The target, a MobA-like NTP transferase domain-containing protein from Bacillales: MRLVILVAGVGSRLRPLTDDRPKCLVEIGGQTILDRFLQQAVETNAFQEVVLITGYRQPQIEAAVNEWQKTHDLPVRLAHNERYDETNNGYSLLCAKDYLLDGFVLTDGDLLLEDGILRRVAGSAESHLAVDMQMKLDEEAMKFVLDENGYVTELSKEISVERGLGESIGLCKINAEDAPGVIGHLAKLVEQGEENEYYERAFQELIRESWKLKVVDVGDLRWVEVDDNNDMARAEQIFG

The starting design, a 65-residue minibinder: SELARKMAFIYVRESRRLAEEVGLTGEDREHIEEMARKLRNGEGFSAEELSRLIRIFEELLDRKQ

The predicted pose of the binder on its target:
């Protein structure tokens, strides 16, 4: 299976740090977010290849990968979204469609993960979302609801804070059996002109079709989504 | 399972809060308290018992709206 990292975004809320670099090349504790992912991918030892879905400042990401590759055997491939400033991460994921069919772990490119989270997600045979069931939800969280058998019945930001069981953290595993369905629904959204959607829209369609999607709780481990300077401060405190 | 126990814990906590707000009594209130007791004592429960707890929670939430 492959590790797929979404690194196309501009990171405008981290300006001026992102004026001259993509968010994944911002440093926490003297290490870039990207380098931390690549180190964890090597240590997890579950991936045949890493796929970076690039956009903003792609040449800088390519240069960083070329330097990293000189000392590491794990292949790193770029899949570029030329329309990163007009589209959202659902479109970005579709740009890597040729690399998804053997199964994949998908992560947002702005996450910092405690050691062990990636291994836990990669170690399950079933398709699942990494979730945090312990933190207090806010309205902006990607929330989920489960049935009594632990299958996802709802996944959205529109689920009320009261109904949500937790947050989907932007990390998941899609096994090879499920990958064609994900690709097909992403392609359908694009055909319908819906190019500004999160990739979770494809998951929502599959759930409506009775997809057996599980969750794995990682709320016992630490993670940070780095979106703004407050998040940077918290990230430095935990991972610095 | 660990996931089922985490779900039950969340739904018991939230259902107790809502039940106090609306003054819930009877069999549905008794089911919330029985699930709470099972969680406290480390006892198991069935998928049917969890499903009933989820339905009670959703009905309570609908009453608040």
């Amino acid at each position: 299976m492959r590790l797929v990292i979404l690194v196309a975004g501009v990171g405008s809320r981290l300006r001026p740090l992102t004026d001259d670099r993509p968010k994944c090349l911002v440093e926490i504790g003297g290490q870039t977010i990207l380098d931390r992912f690549l180190q964890q991918a090597v240590e997890t030892n579950a991936f045949q290849e890493v796929v970076l879905i690039t956009g903003y400042r792609q040449p800088q990401i390519e240069a960083a990968v070329n330097e990293w590759q000189k000392t590491h055997d794990l292949p790193v491939r770029l899949a570029h979204n030329e329309r990163y400033d007009e589209t959202n991460n659902g479109y970005s994921l579709l740009c890597a469609k040729d690399y998804l069919l053997d199964g994949f772990v998908l992560t947002d490119g702005d996450l910092l993960l405690e050691d062990g989270i990636l291994r836990r997600v990669a170690g399950s045979a079933e398709s699942h979302l990494a979730v945090d069931m312990q933190m207090k939800l806010d309205e902006e969280a990607m929330k989920f609801v489960l049935d009594e058998n632990g299958y996802v019945t709802e996944l959205s930001k529109e689920i009320s804070v009261e109904r949500g069981l937790g947050e989907s953290i932007g990390l998941c595993k899609i096994n090879a059996e499920d990958a064609p369905g994900v690709i097909g629904h992403l392609a359908k959204l694009v055909e319908q002109g819906e190019e500004n959607e999160y990739y979770e829209r494809a998951f929502q369609e599959l759930i409506r079709e009775s997809w057996k999607l599980k969750v794995v709780d990682v709320g016992d481990l630490r993670w940070v989504e780095v979106d703004d300077n407050n998040d940077m401060a918290r990230a430095e405190q935990i991972f610095g | 399972s660990e996931l089922a126990r985490k779900m039950a814990f969340i739904y018991v906590r939230e259902s107790r809060r809502l039940a106090e707000e609306v003054g819930l009594t009877g069999e549905d209130r008794e089911h919330i308290e029985e699930m709470a007791r099972k969680l406290r004592n480390g006892e198991g429960f069935s998928a049917e018992e969890l499903s009933r707890l989820i339905r009670i929670f959703e009905e309570l939430l609908d009453r608040k709206q």

The site combined nonpolar target residues (M133, L146, L165, V215) with charged ones (E148, E162, R163, D217). Binder helix 1 covered the nonpolar group and paired K6 with D217, while helix 3 lay against the loops carrying E148, E162 and R163. Throughout, residues numbered above 65 belong to the target and the rest to the binder. All structures and binding effects, however believable, were computed rather than measured.

The first variant was L50→F + E58→Y, in helix 3, where L50 rested on E148 and E58 grazed R163. As a result, predicted affinity fell sharply. No reliable pose emerged, so neither replacement could be singled out.

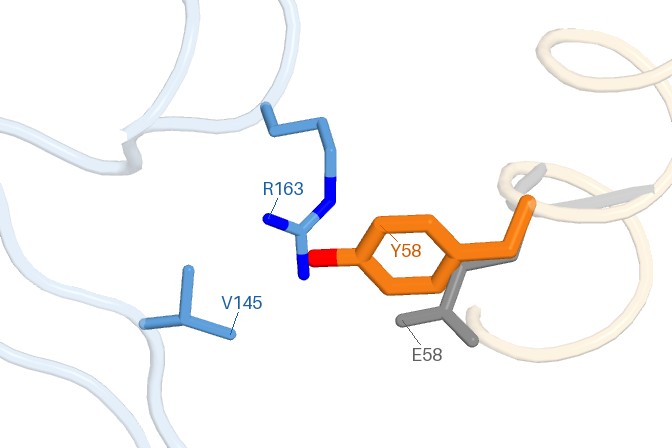
E58→Y overlaid on the parent's pose near V145 and R163, with the old side chain gray, the new one orange and target residues blue. These views use one predicted model apiece and draw its polar contacts as dashes; only those that persist from model to model count as bonds in the text.

In L3→T + F57→M, the helix 1 leucine had sat against M133, L146 and V215, and the helix 3 phenylalanine against R163. Modelled binding suffered badly. The binder could not be placed with confidence; the smaller, more polar threonine may have suited the nonpolar patch poorly.

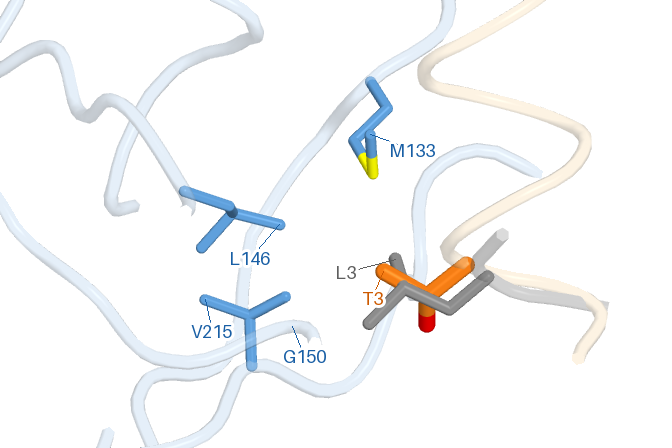
L3→T beside target M133, L146, G150 and V215.

Y11→L + A47→T changed a helix 1 tyrosine lying on L165 and a helix 3 alanine skimming E148 and N149. The pair likely made a much looser binder than the parent. The pose was uncertain, and loss of the ring over L165 was only one possible cause.

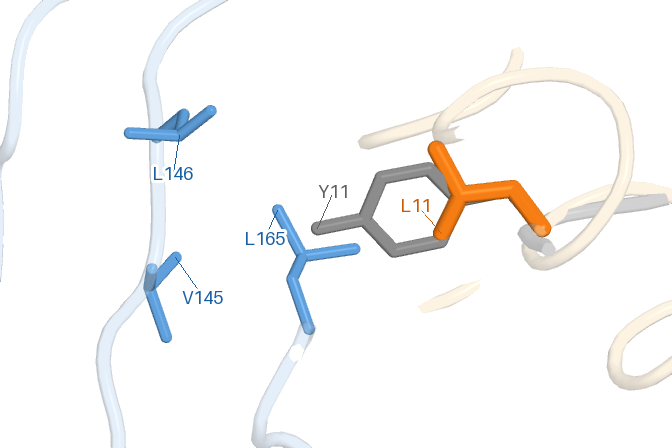
Y11→L overlaid on the parent's pose near target V145, L146 and L165.

A47→L + L50→R, applied to two residues facing E148, yielded a far looser binder in the prediction. Although arginine could in principle pair with that glutamate, no dependable pose was found.

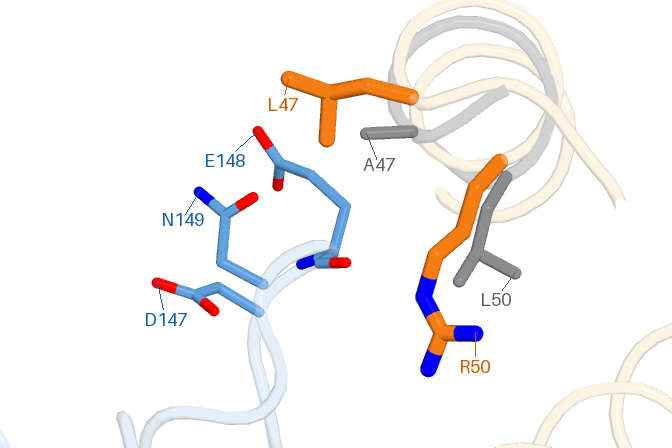
A47→L + L50→R overlaid on the parent's pose near target D147, E148 and N149.

L3→T + L61→K replaced two leucines, one on M133, L146 and V215, the other on E162 and R163. Computed affinity dropped steeply. Placement was again unreliable, and two large losses with T3 cast suspicion on it without isolating it.

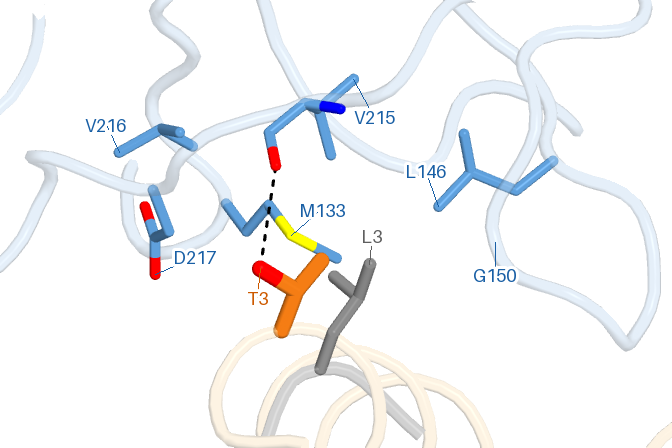
L3→T with target M133, L146, V215 and D217.

V12→A + E14→K altered two helix 1 residues that had no lasting target contact. Predicted binding improved, and this variant became the parent. K14 lay against E162 and hydrogen-bonded to the backbone of V161, E162 and G164, while A12 made no steady contact. R17 gained a salt bridge to E162, and L50 eased off E148. Exchanging an acid near E162 for an amine able to donate to backbone carbonyls plausibly helped, though alanine might also have stabilized the helix.

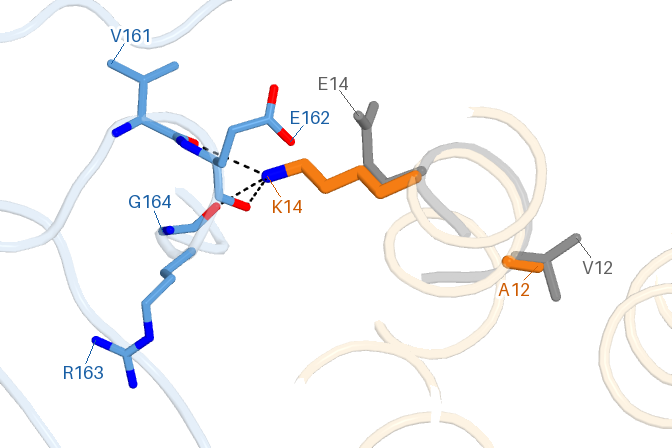
V12→A + E14→K with the target loop from V161 to G164.

L3→F + R17→L changed the leucine on the nonpolar patch and the arginine paired with E162. The variant was likely much looser than its parent. F3 reached M133 and V215 but not L146, suggesting a poor fit for the ring. L17 made no steady contact, and although K64 now paired with E162, the K14 bond to G164 and I54 packing on E148 were lost.

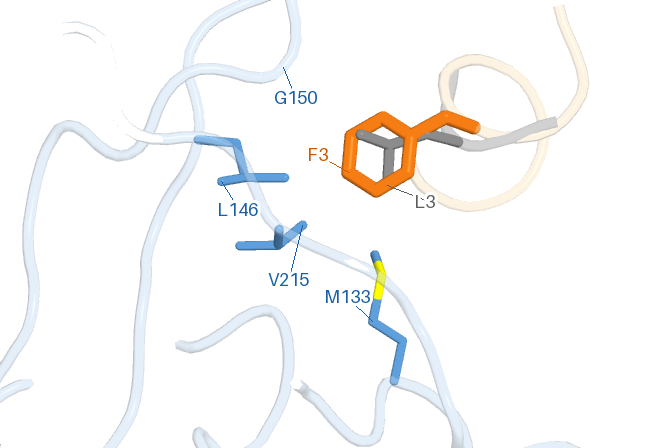
L3→F among target M133, L146, G150 and V215.

R17→S + S51→E, applied to the arginine bridging to E162 and a helix 3 serine resting on E148, yielded a binder predicted to be about equal to the parent, which was kept. S17 lost the bridge, E51 lay against E148 despite their like charges, and L50 returned to E148. The R17 bridge therefore seemed dispensable.

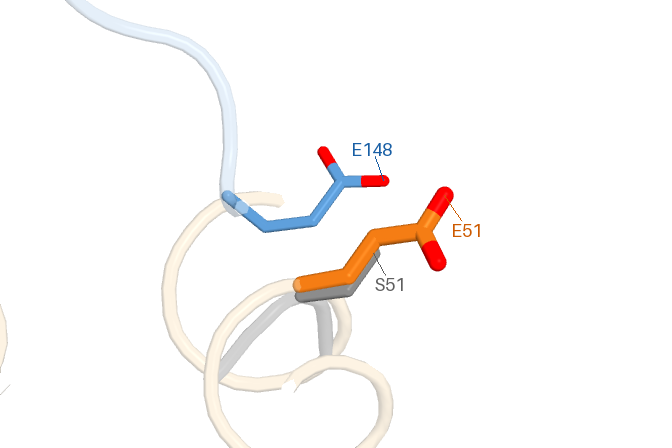
S51→E next to target E148.

L3→A + I10→L altered the leucine on M133, L146 and V215 and a helix 1 isoleucine on M133 and L165. Expected affinity decreased greatly. A3 hardly reached M133 and V215, and L10 kept only L165. Thinner cover of the nonpolar patch probably outweighed new packing by A47 and L50 on E148.

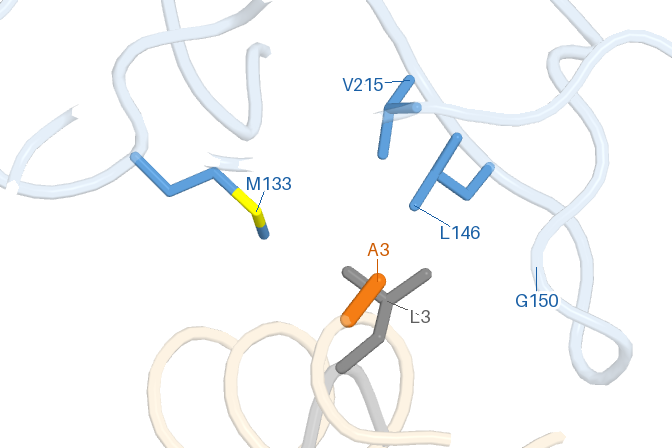
L3→A facing target M133, L146, G150 and V215.

Before L50→K + E58→L, L50 brushed E148 and E58 formed a salt bridge with R163. Binding suffered in the model. K50 hydrogen-bonded to the E148 backbone, but L58 left the target, and the R17 bridge and the K14 bond to G164 disappeared. The losses along that loop may have exceeded the gain at E148.

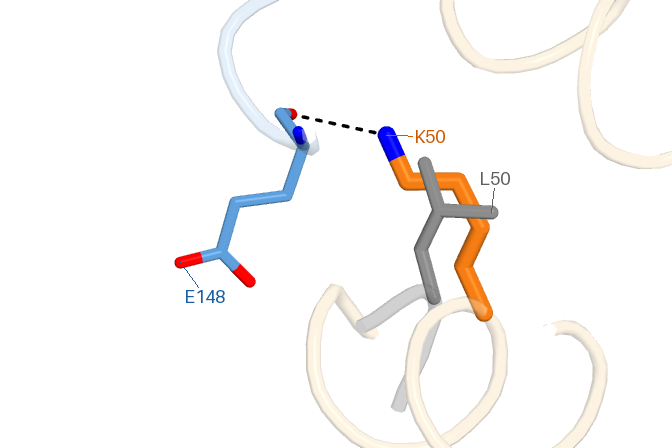
L50→K beside target E148.

A47→M + S51→A replaced an alanine just within reach of E148 and the serine packed against it. The binder was likely neither tighter nor looser, and the parent stayed. Both new residues packed on E148, so extra contact there was apparently not enough by itself.

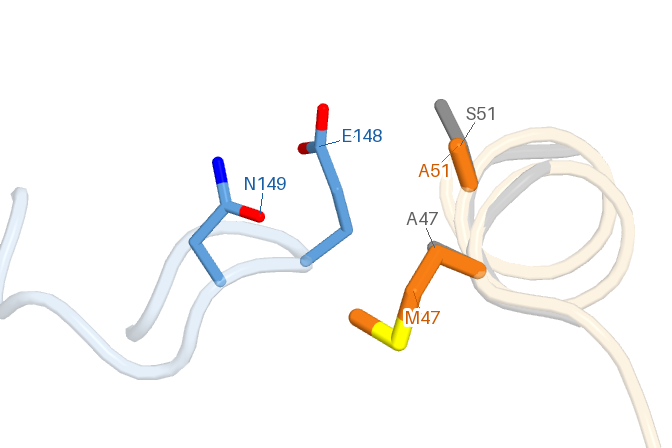
A47→M + S51→A near target E148 and N149.

M7→F + Y11→V, applied where helix 1 met L146 through M7 and L165 through both residues, yielded a far weaker predicted binder. There was no trustworthy pose. A rigid ring might not fit where methionine did, and valine is short and a poor helix former; both variants lacking Y11 fared badly.

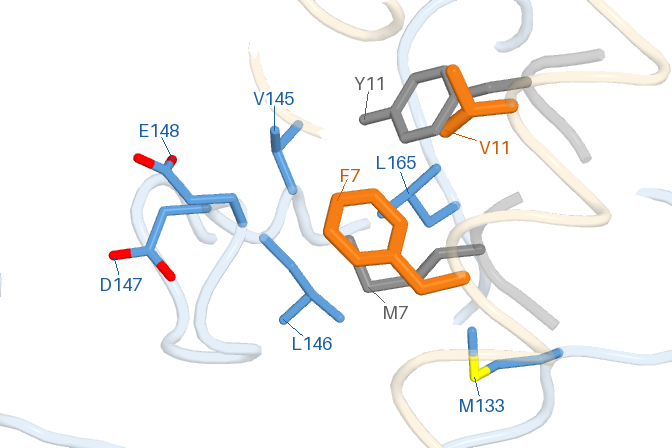
M7→F + Y11→V with target M133, L146 and L165 and nearby residues.

K14→R + E58→Y exchanged the lysine bonded to the backbone of V161, E162 and G164, and the glutamate paired with R163. Computed affinity held, and the parent was retained. R14 kept only the G164 bond and the R17 bridge broke, while Y58 packed on V145 and R163 and bonded to the R163 backbone. Gains and losses may have cancelled.

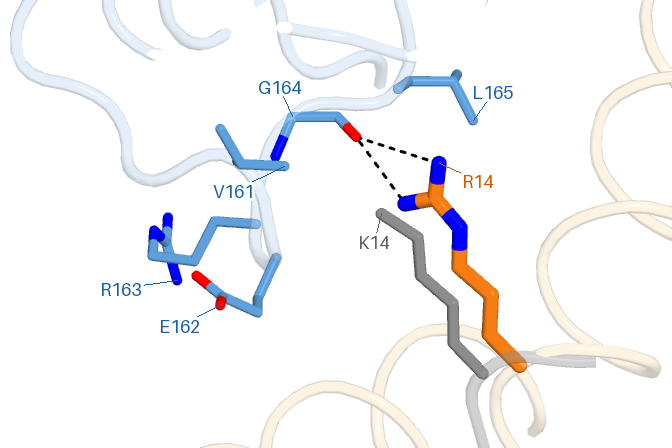
K14→R along target V161 to L165.

For L3→N + A47→G, the old residues were the leucine on M133, L146 and V215 and the alanine grazing E148. Predicted binding worsened. N3 hydrogen-bonded to the V215 backbone, seemingly a poor trade for nonpolar packing. Glycine may also have loosened helix 3, where S51, I54 and F57 lost packing contacts.

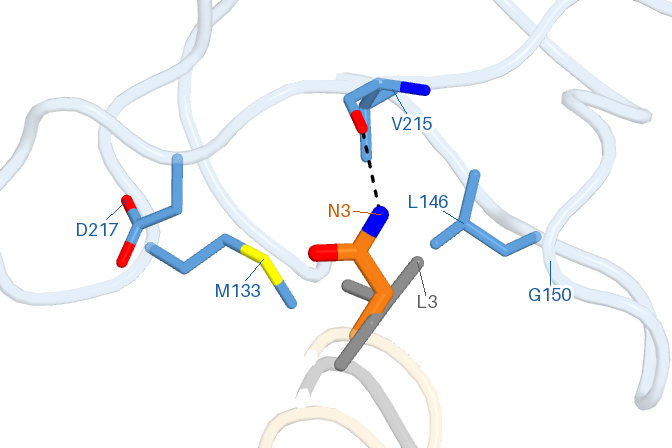
L3→N near target M133, L146, V215 and D217.

H31→F + L50→F changed a helix 2 histidine without steady target contact and the leucine at the fringe of E148. The pair likely made a tighter binder, and it became the parent. F50 packed on E148, and S51 switched from packing to a hydrogen bond with it. The ring may have covered the glutamate's methylene groups, or F31, still off the interface, may have acted through the fold. F50 had also appeared in the first variant's large loss, so context apparently mattered.

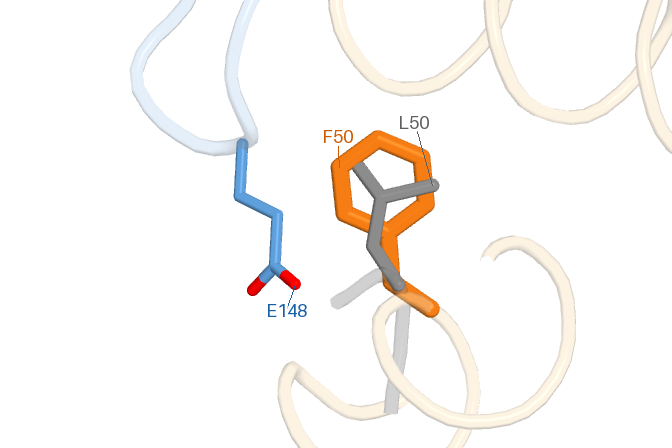
L50→F alongside target E148.

K14→R + S51→E, applied to the lysine on the loop backbone and the serine now bonded to E148, yielded a looser modelled binder. R14 bonded to E162 and G164 but not V161, and the R17 bridge was lost. E51 gave up the hydrogen bond and placed like charge by E148, perhaps costlier now that there was a bond to lose.

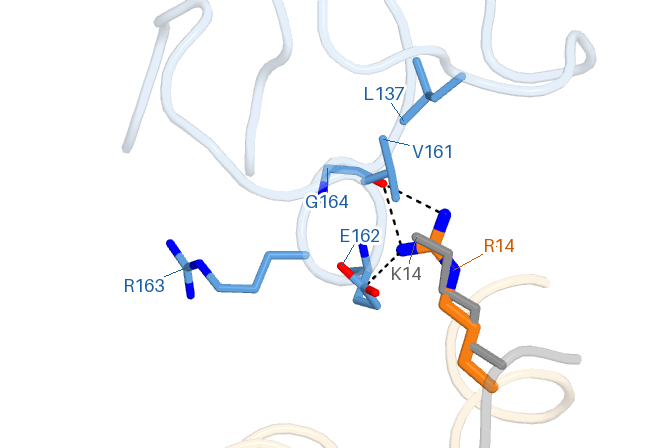
K14→R with target L137 and V161 to G164.

In L3→F + F57→L, L3 had contacted M133, L146, G150 and V215, whereas F57 only brushed E162. Predicted affinity fell a long way. No pose was reliable, but a second large loss with F3 suggested that the patch accommodated a ring poorly.

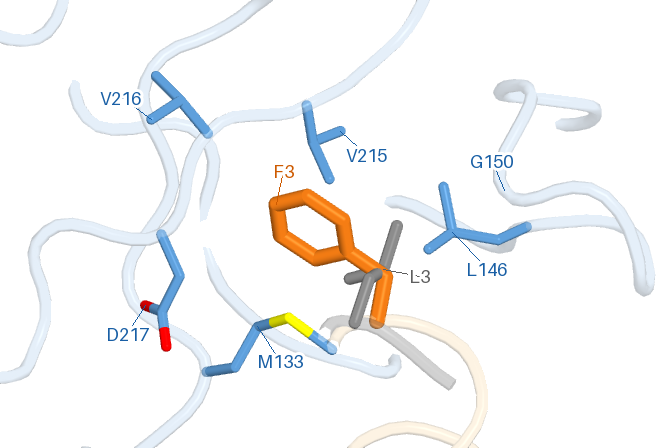
L3→F with target M133, L146, G150 and V215 to D217.

L24→A + E58→Y replaced a loop leucine and a helix 3 glutamate, neither in steady contact with the target in this parent. Computed binding improved, and both replacements were kept. A24 stayed off the interface, Y58 only skimmed V145 and R163, and K14 lost its G164 bond. The contacts did not explain the gain.

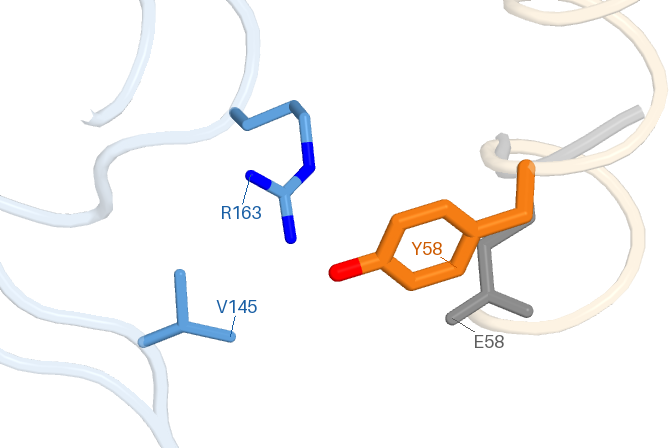
E58→Y near target V145 and R163.

This last variant, carrying V12→A + E14→K + L24→A + H31→F + L50→F + E58→Y, was the best overall. Its modelled interface was confident, and it was predicted to bind far better than the starting design.

Its sequence: SELARKMAFIYARKSRRLAEEVGATGEDREFIEEMARKLRNGEGFSAEEFSRLIRIFYELLDRKQ

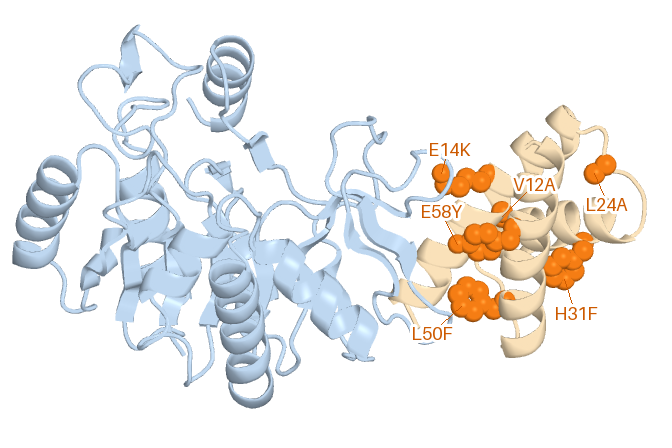
The final complex, with the target pale blue, the binder pale orange and side chains that differ from the start as orange spheres.

The predictions favored a nonpolar helix 1 face over target M133, L146, L165 and V215, made of leucine at position 3 together with M7, I10 and aromatic Y11. Lysines flanked it, K6 pairing with D217 and K14 donating hydrogen bonds to the V161 and E162 backbone. On helix 3 they favored aromatic F50 and small, hydrogen-bonding S51 at E148, with L61 against E162 and R163. The R17 salt bridge appeared optional, and the contributions of A12, A24, F31 and Y58 remained unresolved. Because replacements came in pairs, the cautions were inferences: the predictions argued against smaller, polar or aromatic residues at position 3, against disturbing the packing at 7, 10 and 11, and against a positive charge at 50, even beside the target's E148.